A phenylalanine stands out from a helix of ZapA, a cell division protein from Desulfovibrio, amid leucines and charged side chains. This surface is the target for a nanobody that we follow step by step, comparing each variant with the template, the best design so far. Every structure and every shift in binding comes from computation, and none has been checked by experiment.

Target: MSENINLAVLGLEVAFRPGADIERVQSAVRLLEERFAELRLHGGQSREALLTFLALGLADDVLQSQKKLGDVQSRVTAMLSLIEKTG

Starting nanobody: QWQLVESGGGLVQAGGSLRLSCTASGFTSPIRYMGWYRQTAGNEREWVAWIVRSGAAIYADSVKGRFTISRDNAKNTVYLQMNSLKPEDTAVYYCAAQTSDPLTGRTSTYWGQGTPVTVSS

The predicted pose of the binder on its target:
Amino acid sequence: MSENINLAVLGLEVAFRPGADIERVQSAVRLLEERFAELRLHGGQSREALLTFLALGLADDVLQSQKKLGDVQSRVTAMLSLIEKTG
Amino acid sequence: QWQLVESGGGLVQAGGSLRLSCTASGFTSPIRYMGWYRQTAGNEREWVAWIVRSGAAIYADSVKGRFTISRDNAKNTVYLQMNSLKPEDTAVYYCAAQTSDPLTGRTSTYWGQGTPVTVSS
């Protein structure tokens, strides 16, 4: 397969190379489209405002996930310390 | 169950100020952003302002410089400080909250019952 796969992403046609993980790409596009549509609900925003807020929301999700992971890692470290002390 | 409770609406003279608040409770998924919309009779709701959890905010052009949105994450409360009010700001103001599950990517948008604001000339 030598032809690219074209997907519409937020109103732009984007070409993806053959061999791309199409299922993951399609899942990412669906996520973006859903969040964009939720933000655009009732209109009134410029495209720049919508894209900026979409990016801020995604960045915030990443930061929240990193914080949760850090909290879990801290609990694991504490549990291992308890096991080591009794062993 | 989830609740969004708005308060602070009322009657005010042009040039005056009001502060709206909206408290979210009972949500099972994290609230990603909160915002305000407004609606006049016979028209669609129009967006006024959004704020994300971190405090970043954006505004409709019609309210920039007059309205300020802020958030108290500990109380799950958002505020809309409305200054230099004009008769065209007269509307029912609705609080909106969007939840997001960062592990699954699912989002949902929830609406309050609305709080009426009347700006007399």

Mutations are always in the binder, whose binding loops are CDR1, CDR2 and CDR3.

Step 1 combines V52F in CDR2 with Q98D and T109S in CDR3. The starting nanobody cannot be placed reliably on ZapA, so its contacts are unknown. As for binding, the prediction is a looser hold. The variant's placement is also uncertain.

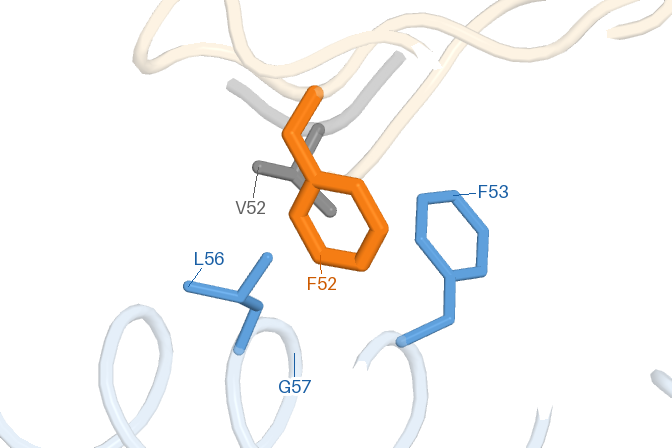
V52F near target F53, L56 and G57, with the old side chain gray, the new one orange and target residues blue. The close-ups each come from a single predicted structure, whose polar contacts are dashed; the discussion ignores those that don't recur across predictions.

Step 2 shortens CDR2 side chains through W50T and R53N. With these, the binder is expected to bind less tightly. No dependable structure shows why.

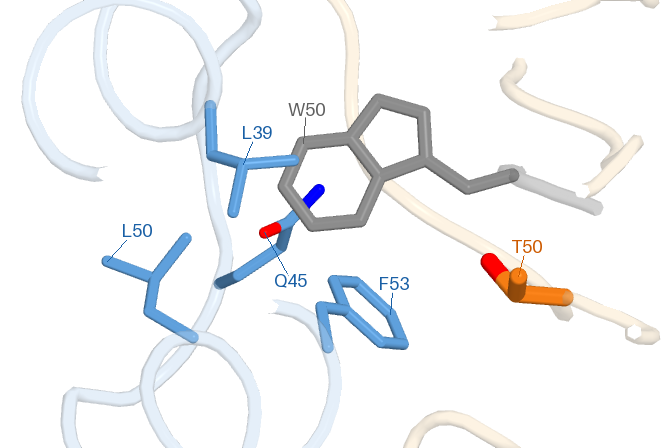
W50T near target L39, Q45, L50 and F53.

Step 3 brings in aromatic rings with R32Y (CDR1), W50F and T109Y, alongside R53G. Computed for this set: weaker binding, still without a trustworthy pose.

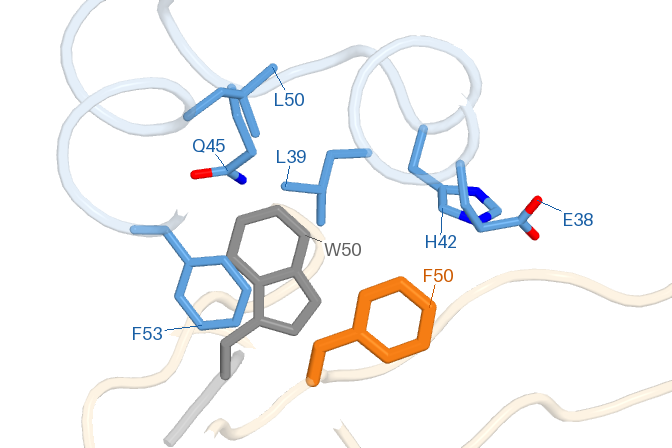
W50F near target L39, Q45, L50 and F53.

Step 4 tries V52F, A56W and I58P in CDR2 with G105D in CDR3. On this binder, they are predicted to loosen binding, and the interface remains unresolved.

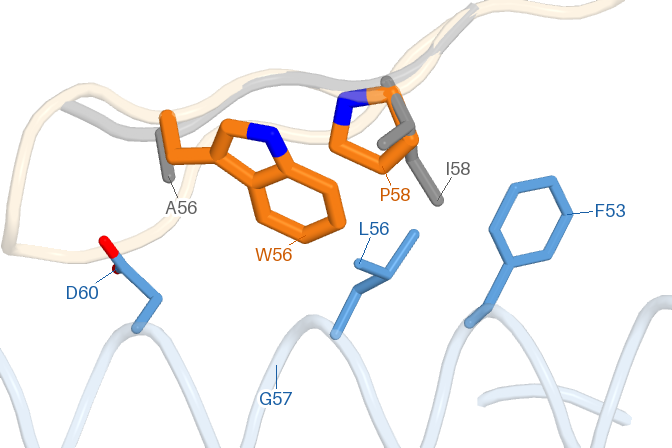
A56W and I58P near target F53, L56 and D60, with the old binder overlaid on the new pose.

Step 5 changes only CDR3, through Q98M and G105S. With this pair, the binder is expected to bind more tightly, and it becomes the template. A credible pose emerges, with M98 against target E38 and L39, and S105 against target L31. Methionine plausibly suits a leucine neighbour better than polar glutamine does, though either mutation could be responsible.

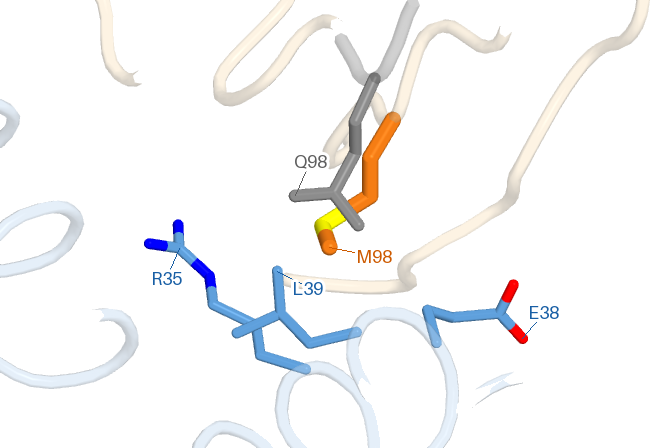
Q98M near target R35, E38 and L39.

Step 6 makes R32M and T109S. R32 forms a salt bridge with target D61 but lies near the like-charged target R35; T109 hydrogen-bonds to target E38 and touches target L41. The computed result is weaker binding. M32 rests on target R35 without the bridge, and S109 keeps only a bond to target E38. Binder Y37, W50 and T107 also lose hydrogen bonds, so the cost may be spread out.

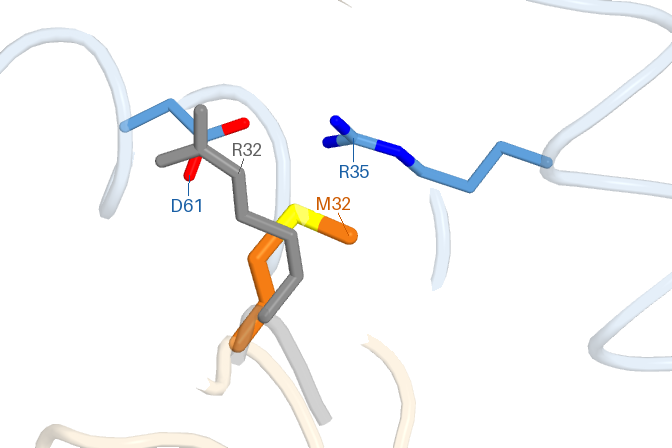
R32M near target R35 and D61.

Step 7 pairs V52H with R106H in CDR3. V52 sits against target F53, while R106 grazes target E34. For this pair, the prediction is looser binding. H52 additionally reaches target L56 and D60, but H106 finds no lasting partner. Binder Y37 and W50 lose their hydrogen bonds to the target backbone, which may outweigh the added packing.

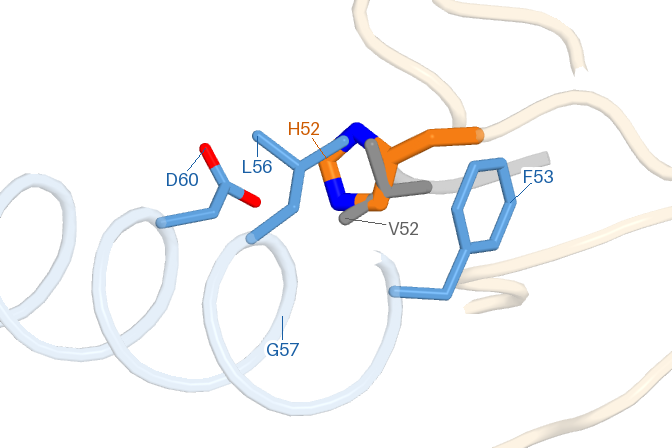
V52H near target F53, L56, G57 and D60.

Step 8 repeats V52H and R106H and adds L103Q, at a CDR3 position without stable contact. With all three, the binder is expected to bind less tightly. H106 now hydrogen-bonds to target E34, yet the same backbone bonds are missing and M98 leaves target E38.

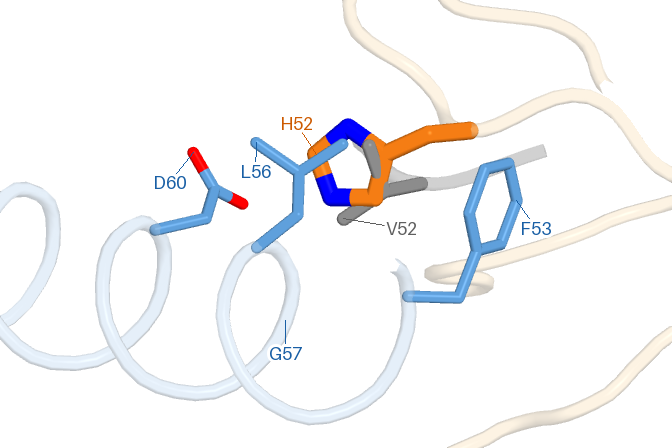
V52H beside target F53, L56, G57 and D60.

Step 9 combines R32K, A57T and T109S. R32 and T109 hold target D61 and E38 respectively, and A57 in CDR2 brushes target F53. Computed for these: much weaker binding. Conservative as the mutations look, no reliable pose survives to explain the drop.

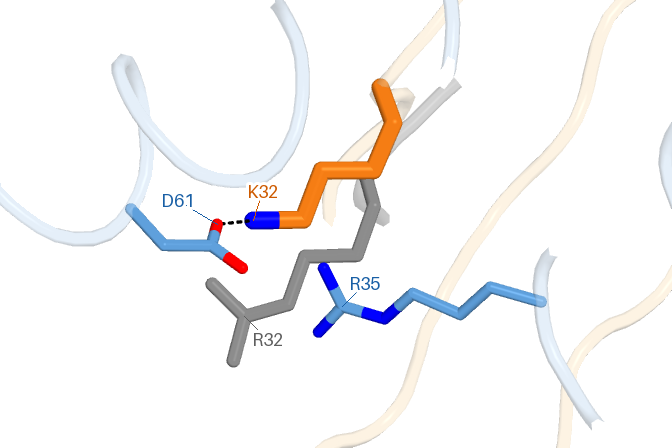
R32K near target R35 and D61.

Step 10 joins V52H to S29F and R53S. S29 in CDR1 has no regular partner, V52 touches target F53, and R53 leans on target D60. On this binder, the trio is predicted to tighten binding, and all three enter the template. H52 contacts target F53, G57 and D60, and hydrogen-bonds to target D61 and the G57 backbone. Binder R106 gains a salt bridge with target E34, while F29 stays unengaged. The smaller S53 may let histidine settle into bonds it lacked earlier, though this is not tested separately.

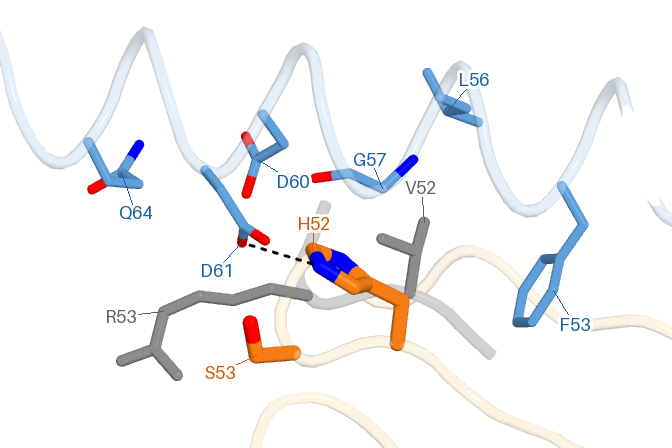
V52H and R53S near target F53, G57, D60 and D61.

Step 11 makes Y33F and R106G. Y33 in CDR1 lies against target L39 and F53; R106 bridges to target E34 while close to the positive target R30. With these mutations, the binder is expected to bind far less tightly. F33 keeps its packing, but G106 loses contact and binder Y37 releases target L41. The missing hydroxyl, the lost bridge or glycine's flexibility could each contribute.

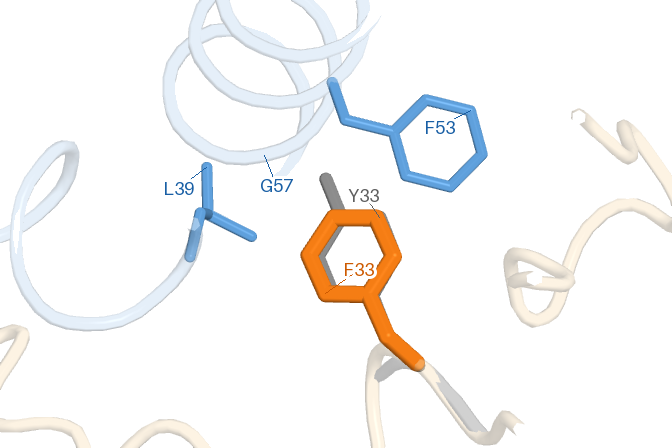
Y33F near target L39, F53 and G57, with the old binder overlaid on the new pose.

Step 12 makes CDR3 more hydrophobic with T104I and T107I. T104 has no stable contact, and the T107 backbone hydrogen-bonds to target E34. The calculation gives weaker binding. I107 meets target R35 and E38 but lacks that bond, and binder Y37 loses its bond to target L41. The extra packing apparently does not compensate.

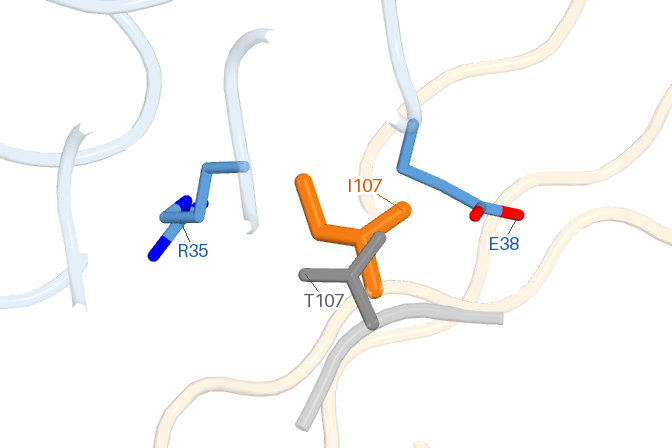
T107I near target R35 and E38, with the old binder overlaid on the new pose.

Step 13 introduces W50V, M98I and T107R. W50 touches target L39 and F53 and bonds to the L39 backbone, M98 covers target E38 and L39, and T107 bonds to target E34. Here the prediction is a far looser hold. The pose becomes unreliable, perhaps because the packing around target L39 is disturbed.

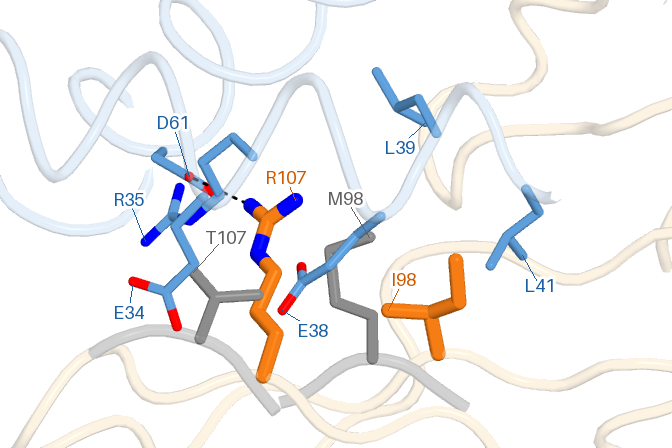
T107R and M98I near target E34, R35, E38 and L39.

Step 14 combines Y33F, S53I, R106S and T109S. The old residues respectively meet target L39 and F53, skim D61, bridge to E34 and bond to E38. With this set, the binder is expected to bind much less tightly. Without a dependable pose, the cause stays open.

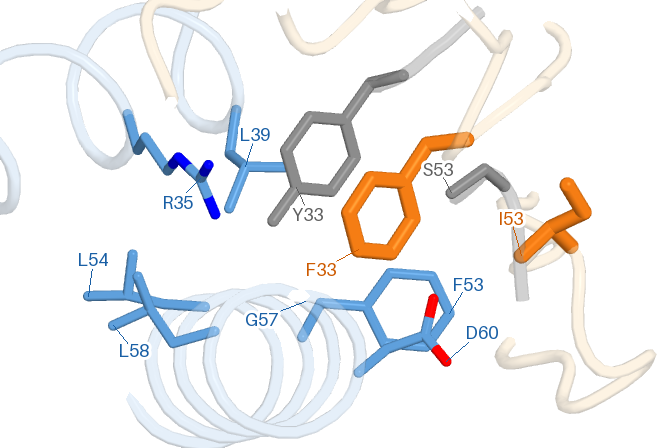
Y33F and S53I near target L39, F53, G57 and D60.

Step 15 makes R32P, R106N and T109V, replacing side chains that bridge to target D61 and E34 and bond to target E38. Computed for these: essentially unaltered binding, so the template stays. P32 and N106 make only glancing contacts, and V109 rests on target E38. Each arginine also sat near a positive target residue, so relief from repulsion may offset the lost bridges.

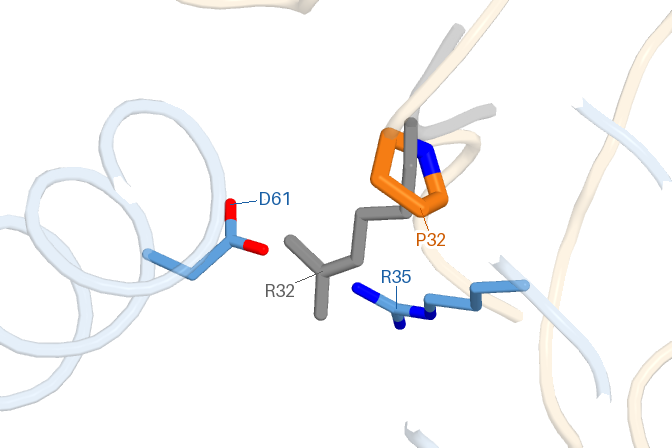
R32P near target R35 and D61.

Step 16 tries I58F and R106Y. I58 touches target F53, and R106 lies by target R30 and E34. As for this pair, much looser binding is predicted, with no trustworthy placement. Rigid rings may crowd the interface, but no contacts confirm that.

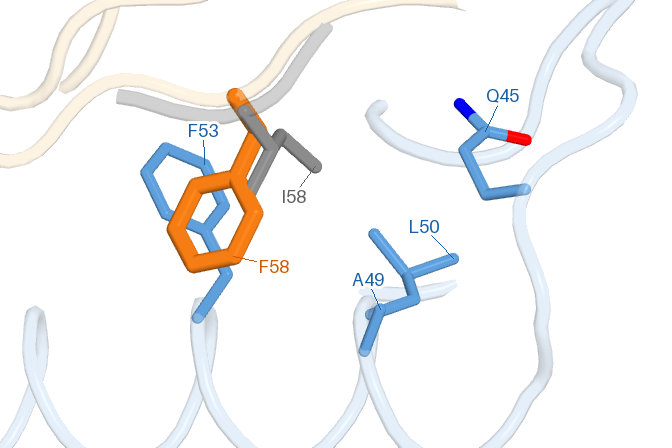
I58F near target Q45, A49 and F53, with the variant overlaid on the earlier design's pose.

Step 17 combines R32D, P102Y, L103Q and R106H. Both arginines have a salt bridge and a like-charged neighbour, while P102 and L103 lack steady contacts. With these four, the binder is expected to bind more tightly, and it becomes the template. D32 bridges to target R35, though it lies near the negative target D61. H106 touches target R30 and hydrogen-bonds to target E34, and binder Y33 and M98 gain contact with target R35. Y102 and Q103 stay unengaged. Better charge matching is a plausible reason, but the credit belongs to the set.

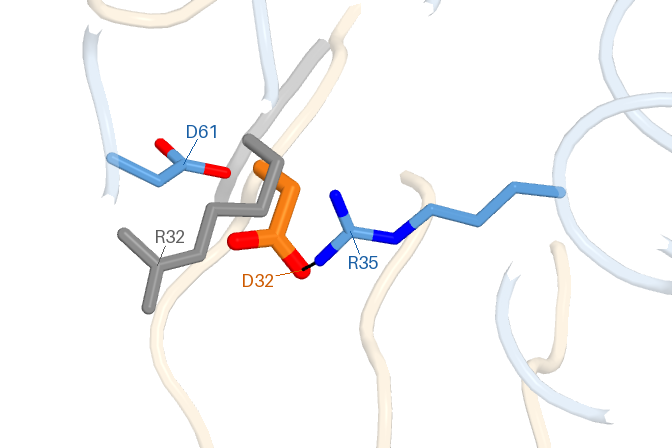
R32D near target R35 and D61.

Step 18 makes T107Y and T109R. T107 contacts target E34 and R35, and T109 hydrogen-bonds to target E38. The computed result is weaker binding. Y107 preserves its contacts and R109 adds a salt bridge with target E38, but binder D32 and M98 lose packing against target R35, and T104 loses a bond to target R30. The larger side chains may displace their neighbours.

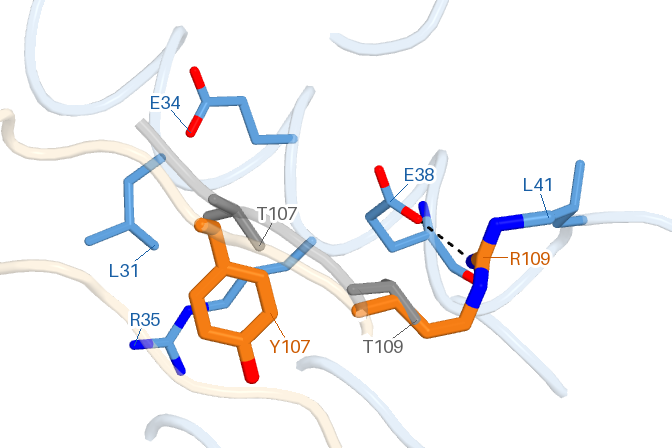
T107Y and T109R near target E34, R35, E38 and L41.

The best design is that of step 17, carrying S29F, R32D, V52H, R53S, Q98M, P102Y, L103Q, G105S and R106H. It is predicted to bind far better than the start, with moderate confidence in the modelled interface.

Its sequence: QWQLVESGGGLVQAGGSLRLSCTASGFTFPIDYMGWYRQTAGNEREWVAWIHSSGAAIYADSVKGRFTISRDNAKNTVYLQMNSLKPEDTAVYYCAAMTSDYQTSHTSTYWGQGTPVTVSS

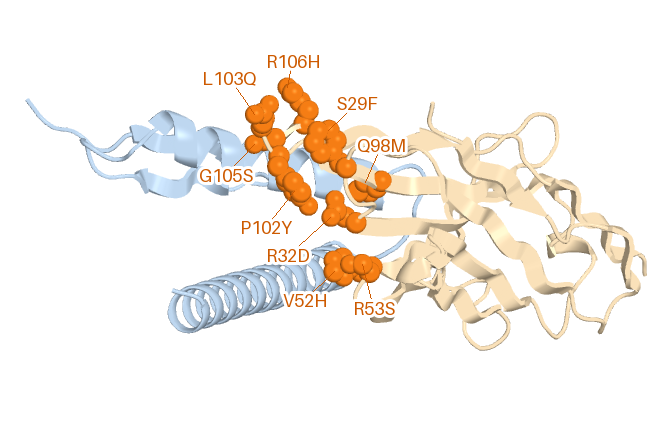
The final complex, with ZapA pale blue, the binder pale orange and mutated side chains as orange spheres.

The predictions favor a hydrophobic centre over target L39 and F53, built from binder Y33, W50, I58 and M98, with framework Y37 and W47 bonding to the backbone of the neighbouring target loop. At one edge they favor histidine at binder position 52, beside a small residue at 53, facing target G57 and D61. Along the charged helix they favor aspartate at 32 for target R35, histidine at 106 for target R30 and E34, and compact threonines at 107 and 109.

They disfavor the combinations that shrink W50, remove the Y33 hydroxyl, replace I58, enlarge T107 or put serine at 109, although none of these changes is tested alone. Above all, they warn against gaining a local contact at the expense of hydrogen bonds to the target backbone.